The target was a DUF4907 domain-containing protein from Flavobacterium: MKIQSIRVNTGWGYIISINNKIIIKQTIIPAISESKSFKSEKEALAVGRLVLDKLNSDNSPTITKNELVLLKIRI

The starting binder was a 117-residue nanobody: QWQLVESGGGLVQAGGSLRLSCTASGFTLSTFLVGWYRQTAGNEREWVAFISIEGNTAYADSVKGRFTISRDNAKNTVYLQMNSLKPEDTAVYYCAALNLATGLSSWGQGTPVTVSS

Predicted complex (target, then binder):
Amino acid sequence: MKIQSIRVNTGWGYIISINNKIIIKQTIIPAISESKSFKSEKEALAVGRLVLDKLNSDNSPTITKNELVLLKIRI
Amino acid sequence: QWQLVESGGGLVQAGGSLRLSCTASGFTLSTFLVGWYRQTAGNEREWVAFISIEGNTAYADSVKGRFTISRDNAKNTVYLQMNSLKPEDTAVYYCAALNLATGLSSWGQGTPVTVSS
């Protein structure tokens, strides 16, 4: 599995690819009510790496609001 | 009540085929990333195949060329066609529906597959 950032008009997102195919393209911050992009590449990749780590285990790759707080994601 | 239900597992001889089904009730599966996972006794679950919302597919190296994931949105179902089965494919197979934008996820209870030599 590979992770990369993506720049969008409203900020940053992340892409997770498997076998050179995009499986996840996330352009908004998960787990919040607003449709907002990440404010920086670093923040997008931090959340994306947590998703990747969850995909590699038997855990759901979903992100909670508490995890956003622990990663210091600006909303 | 909304849930995911796997079906189609069973006992098959090596070289045989099975088709697993993963059907959602109470929610619409087409808005989710769907994955098949498998677990052997005493081991962690491993991913087997994914299908994205857009229909892109990916496979673990151990099953590539033998397994095919597909989606039928009209039936609210995702399939795993398993061909050329080997004894090492013996596991409990789980499907998962993952909506990473909303944080929603759902897992089935699993369907056992046994491949005899």

The site combined a hydrophobic patch (strand residues I18, I23 and I24, plus helical L55) with the target's D58 to T62 loop. The binder's L33, W47, F50, S52 and A58 covered the patch, while CDR3 reached the loop. Numbering is sequential along each chain, not an antibody scheme, and all mutations are in the binder. Every structure and outcome here was predicted by a model, not measured.

## Mutant 1: L98F

L98 in CDR3 rested on target P61. The predicted outcome of L98F was a much more stable complex, and it became the working design. The ring spanned target S60, P61 and T62, while framework residues Y37, R45 and W47 made new contacts with target D58. The broader side chain probably seated the whole loop better.

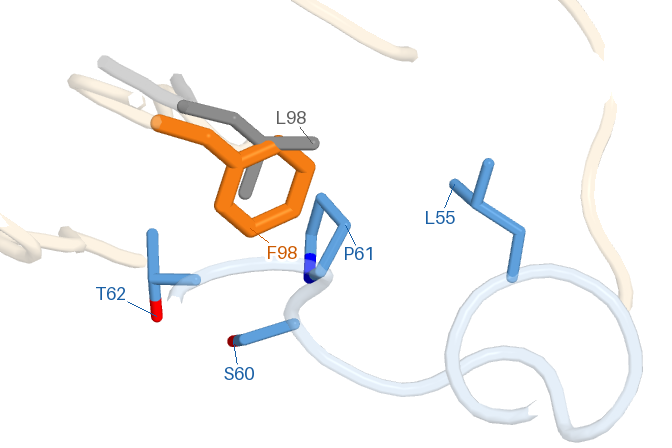
L98F beside target L55, S60, P61 and T62, with the old side chain gray, the new one orange and target residues blue. The close-ups each come from a single predicted structure, whose polar contacts are dashed; the text goes by what most predictions agree on, which may be fewer bonds.

## Mutant 2: A58V

A58 in CDR2 sat against target I18 and I23. The model said A58V left the interface about as strong, so it was not kept. Valine added target K21, as did the T57 backbone, but F50 lost target I23 and L100 lost target T62, perhaps an even trade.

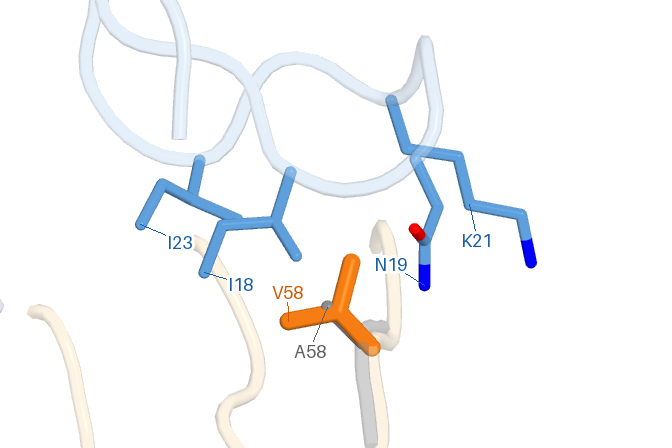
A58V with target I18, N19, K21 and I23.

## Mutant 3: S52I+Y59H+L104T

In CDR2, S52 lay against target I23 and Y59 grazed target N19; in CDR3, L104 brushed target T62. With these mutations introduced, the predicted verdict for binding was severe impairment. No reliable pose emerged, so the contacts could not explain the loss.

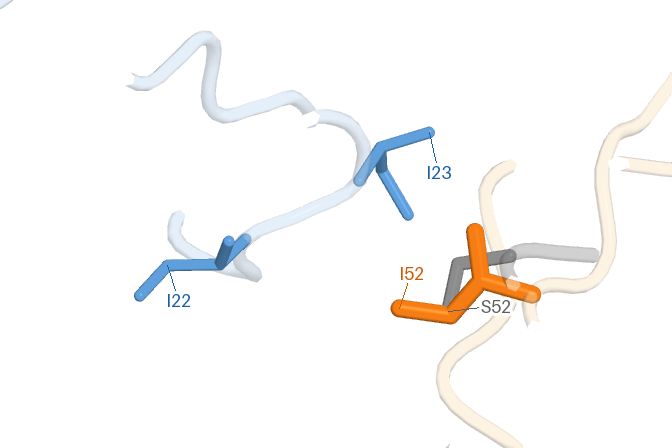
S52I with target I22 and I23.

## Mutant 4: L33V+T102W+G103S

L33 in CDR1 covered target I23 and I24. In CDR3, T102 skimmed target A31 and the G103 backbone hydrogen-bonded to target T62. With this set in place, modelled engagement was far worse than for the working design. V33 hardly reached the isoleucines, W102 found no steady partner, and S103 bonded to the backbone of target I63. Shortening residue 33 may have loosened the patch, though it was never tested alone.

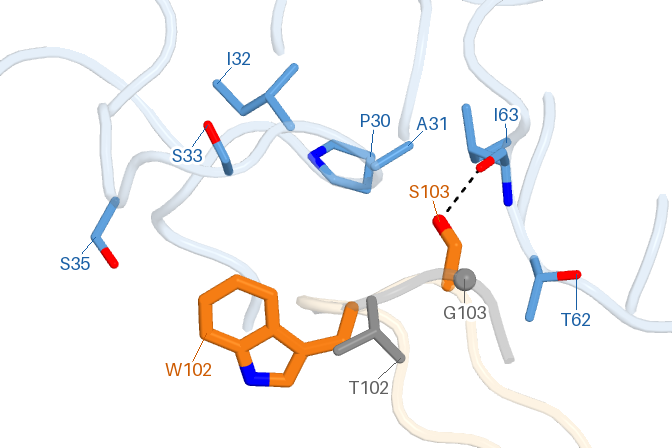
G103S and T102W near target P30, A31, T62 and I63.

## Mutant 5: A101P+G103S+S105D

In CDR3, A101 and G103 made backbone hydrogen bonds to target A31 and T62 respectively, and S105 lightly touched target S60 and T62. Against the working design, this mutant likely tied on predicted binding, and it was set aside. P101 added target I28, S103 bonded to target I63, and D105 to target S60 and T62. Lost hydrogen bonds from L100 to target Q26 and from W107 to target S60 may have cancelled those gains.

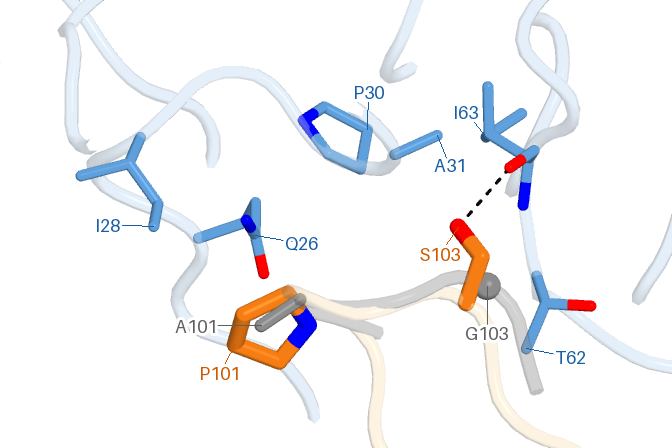
A101P and G103S near target I28, A31, T62 and I63.

## Mutant 6: A58L+L100F+T102Y

A58 contacted target I18 and I23, and T102 grazed target A31. L100 in CDR3 nestled among target I24, P61 and T62, its backbone bonded to target Q26. By prediction, these mutations probably left the binder holding on far less tightly. The model could not place it confidently. All three side chains grew, so crowding was one possible cause.

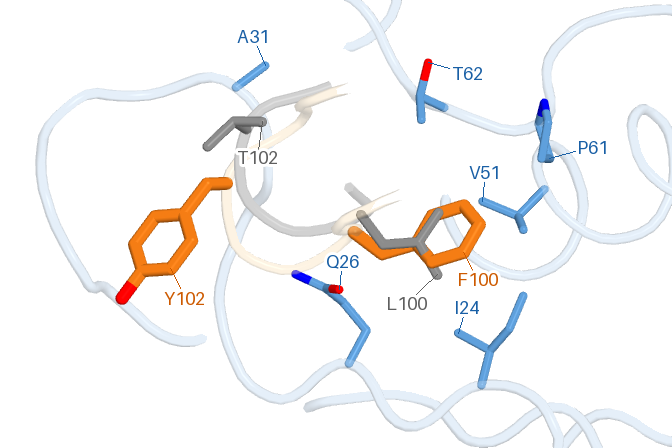
L100F and T102Y near target I24, Q26, A31, P61 and T62.

## Mutant 7: F32W+F98A+A101P

F32 in CDR1 had no steady contact, F98 covered target S60 to T62, and A101 paired backbones with target A31. The computed outcome was a strongly destabilized complex. W32 still had no partner and P101 kept the backbone bond, but A98 reached only target P61, and the framework's hold on target D58 loosened. Given mutant 1, losing the ring was the likeliest cause.

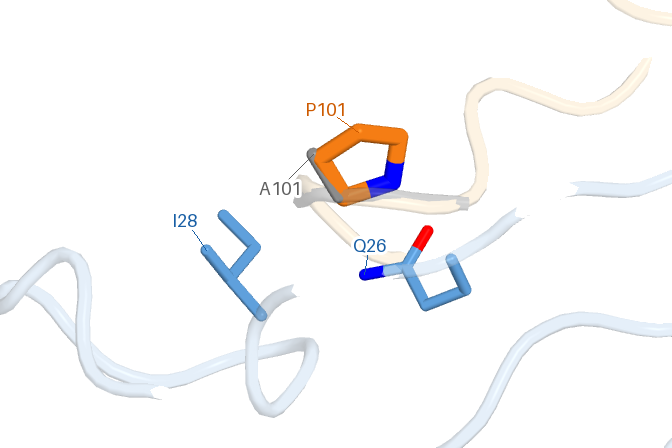
A101P with target Q26 and I28.

## Mutant 8: S105A

S105 only brushed target S60 and T62. According to the model, S105A left interface strength about the same, and the working design stayed. Alanine made the same glancing contacts, suggesting the hydroxyl contributed little, although R45 lost its bond to target D58 and L100 its contact with target T62.

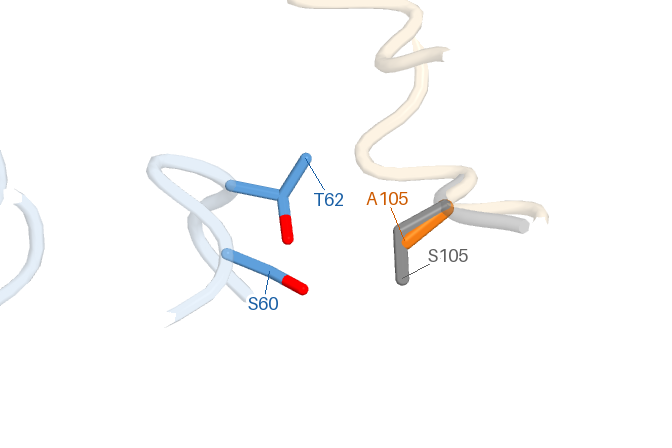
S105A with target S60 and T62.

## Mutant 9: S52R+Y59M+S105V

S52 leaned on target I23, while Y59 just reached target N19, and S105 target S60 and T62. Once these mutations were introduced, the computed verdict was a large impairment of binding, with no trustworthy pose to inspect. As in mutant 3, S52 had grown and Y59 was replaced; a lack of room at 52 was plausible but unproven.

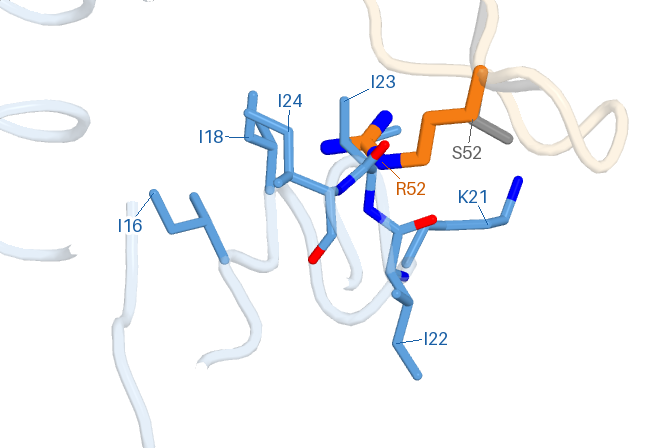
S52R laid onto the earlier design's pose, near target I18, K21, I22, I23 and I24.

## Mutant 10: I53V+A101D+G103S

I53 in CDR2 had no steady contact, while the A101 and G103 backbones bonded to target A31 and T62 respectively. With these in place, the target was predicted to be engaged better, and all three joined L98F in the working design. D101 kept the backbone bond, packed against target I28 and hydrogen-bonded to target Q26. S103 bonded to the backbone of target I63, and V53 remained without a partner. A carboxylate suits glutamine's amide, making D101 a plausible contributor, but no mutation was isolated here.

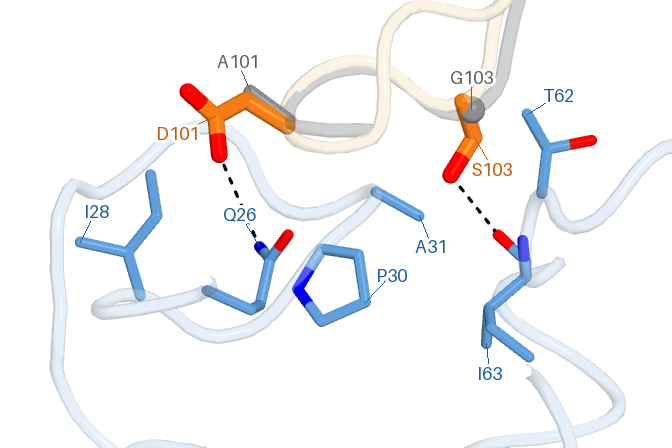
A101D and G103S near target Q26, I28, A31, T62 and I63.

## Mutant 11: N56S+F98S+D101L

N56 in CDR2 bonded to the backbone of target I22, F98 lay on target S60 and P61, and D101 held target Q26, I28 and A31. The prediction was that this set probably left binding much weaker. S56 and L101 lost the bonds to target I22 and Q26. S98 bonded to target S60, yet Y37 and R45 lost the same contacts with target D58 as in mutant 7, hinting again at the missing ring.

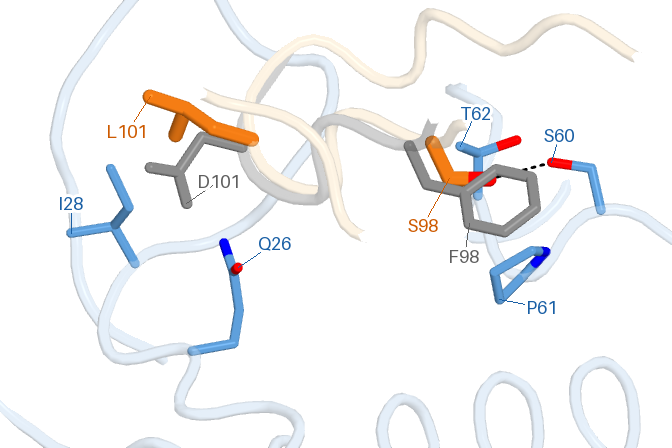
D101L and F98S with target Q26, I28, S60, P61 and T62.

## Mutant 12: Y59Q+F98T+S103E

The Y59 backbone bonded to target N19, F98 covered target S60 and P61, and S103 bonded to target I63. Against the working design, this mutant likely lost heavily on predicted binding. Its pose was too uncertain to read, though the result matched the other mutants lacking F98.

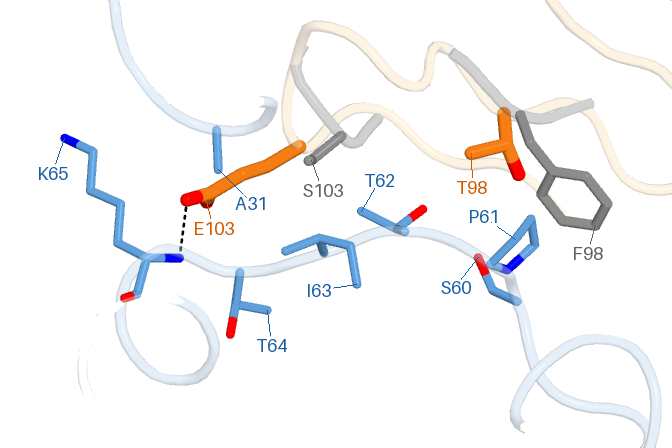
S103E and F98T near target A31, S60, P61, T62 and I63.

## Mutant 13: F50W+T57Y+L100M

In CDR2, F50 pressed on target I18, I23 and L55, and T57 skimmed target K21 and I23. L100 contacted target I24, Q26 and P61. The predicted outcome was essentially unchanged stability, so nothing was carried forward. W50 traded target I23 for M1, Y57 stayed peripheral, and M100 added target V51 and T62. Contacts lost by W47 and A58 may have offset the extra packing.

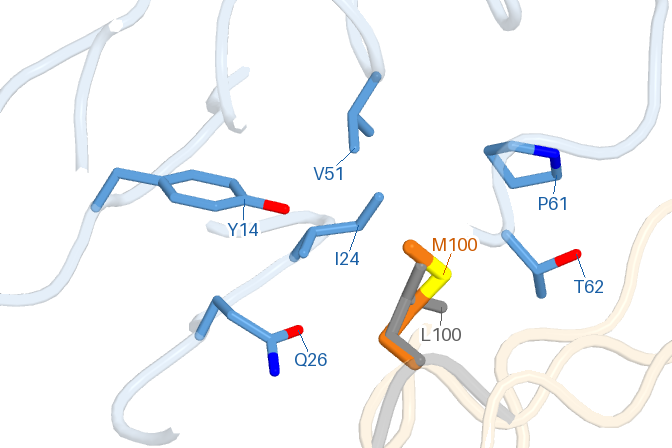
L100M near target I24, Q26, V51, P61 and T62.

## Mutant 14: D101F

D101 hydrogen-bonded to target Q26, touched target I28 and paired backbones with target A31. The model said D101F weakened the interface. Phenylalanine kept the latter two contacts but merely rested against target Q26. With no other contact changing, the missing hydrogen bond was the likely reason.

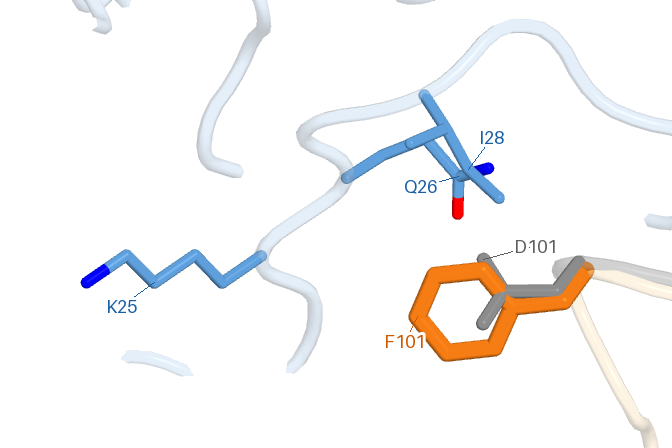
D101F with target K25, Q26 and I28.

## Mutant 15: N99I

N99 in CDR3 scarcely reached target T62. With N99I introduced, the predicted verdict was sharply impaired binding. Isoleucine made no steady contact, L100 lost its backbone bond to target Q26, and L33 slipped off target I23. Direct contact did not explain so large a loss; asparagine may have helped shape CDR3.

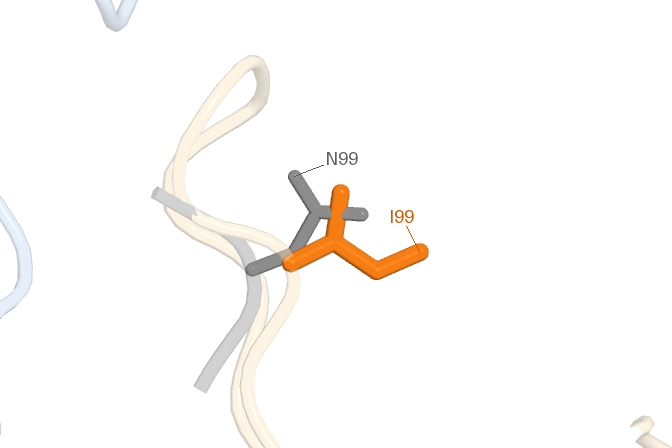
N99I, with no target residue close enough to draw.

## Mutant 16: L29I+L100P+D101P

L29 in CDR1 had no steady partner. L100 sat on target I24 and P61, D101 met target I28 and A31, and both bonded to target Q26. With these mutations in place, modelled engagement was far worse. I29 stayed out of contact, P100 kept only target I24, and both bonds to target Q26 vanished. Proline lacks a backbone NH and restricts loop geometry, which could account for this.

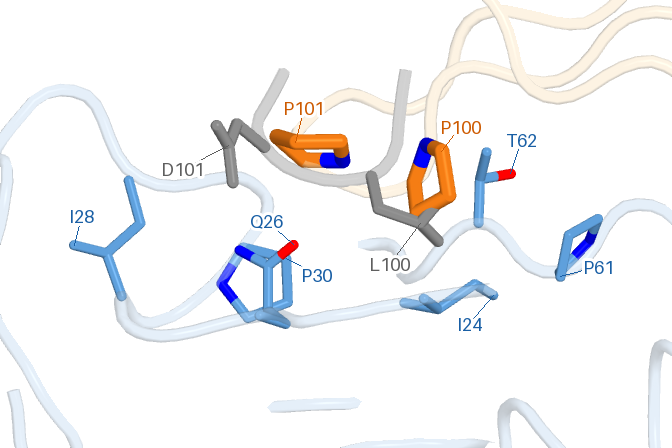
L100P and D101P near target I24, Q26, I28 and P61.

## Mutant 17: D101Y

D101 again started with its hydrogen bond to target Q26 and its contacts with target I28 and A31. By prediction, D101Y probably left the nanobody binding less tightly. Like phenylalanine, tyrosine lay against target Q26 without bonding, perhaps because its hydroxyl sat too far out to replace the short carboxylate.

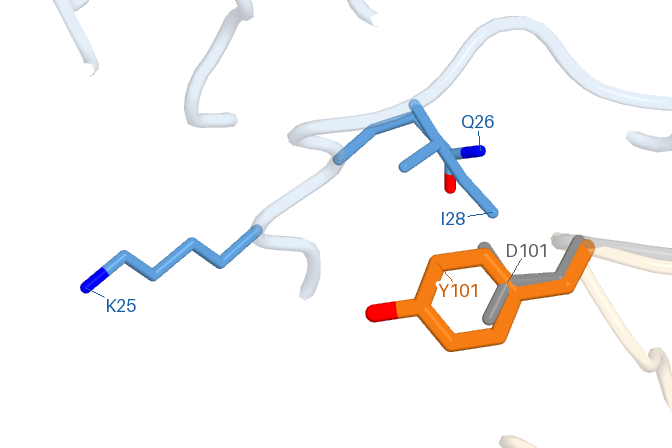
D101Y with target K25, Q26 and I28.

## The final design

The best design was mutant 10, carrying I53V+L98F+A101D+G103S. It had a confidently modelled interface and was predicted to bind far better than the start.

Its sequence was: QWQLVESGGGLVQAGGSLRLSCTASGFTLSTFLVGWYRQTAGNEREWVAFISVEGNTAYADSVKGRFTISRDNAKNTVYLQMNSLKPEDTAVYYCAAFNLDTSLSSWGQGTPVTVSS

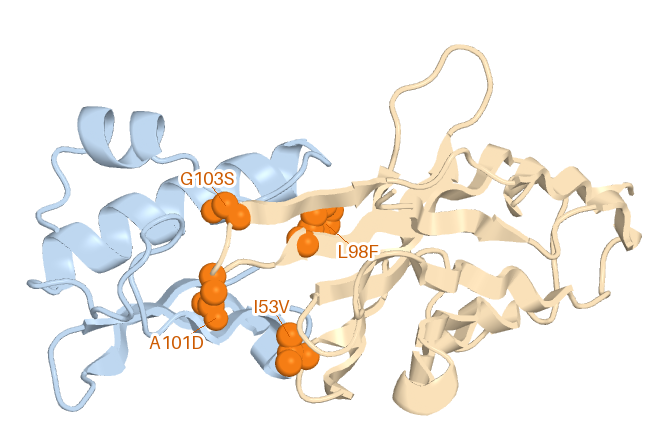
The whole final complex, with the target pale blue, the binder pale orange and side chains that differ from the start as orange spheres.

## What this target wanted

The predictions favored an aromatic ring at binder position 98 against target S60 and P61, the only gain traced to a single mutation. It came with support from Y37, R45 and W47 around target D58. Hydrophobic L33, F50, A58 and L100 covered the target's isoleucine patch, with valine tolerated at 58, and W50 and M100 tolerated in combination.

Around that core, the predictions favored short polar side chains, most clearly aspartate at 101 facing target Q26. N56 and S103 bonded to the target backbone, though their individual value was not established. Position 105 was forgiving.

The predictions argued against aromatics at 101 and isoleucine at 99. Less certainly, since these came only in combinations, they also disfavored small residues at 98, a shorter side chain at 33, bulk at 52, and proline or phenylalanine at 100.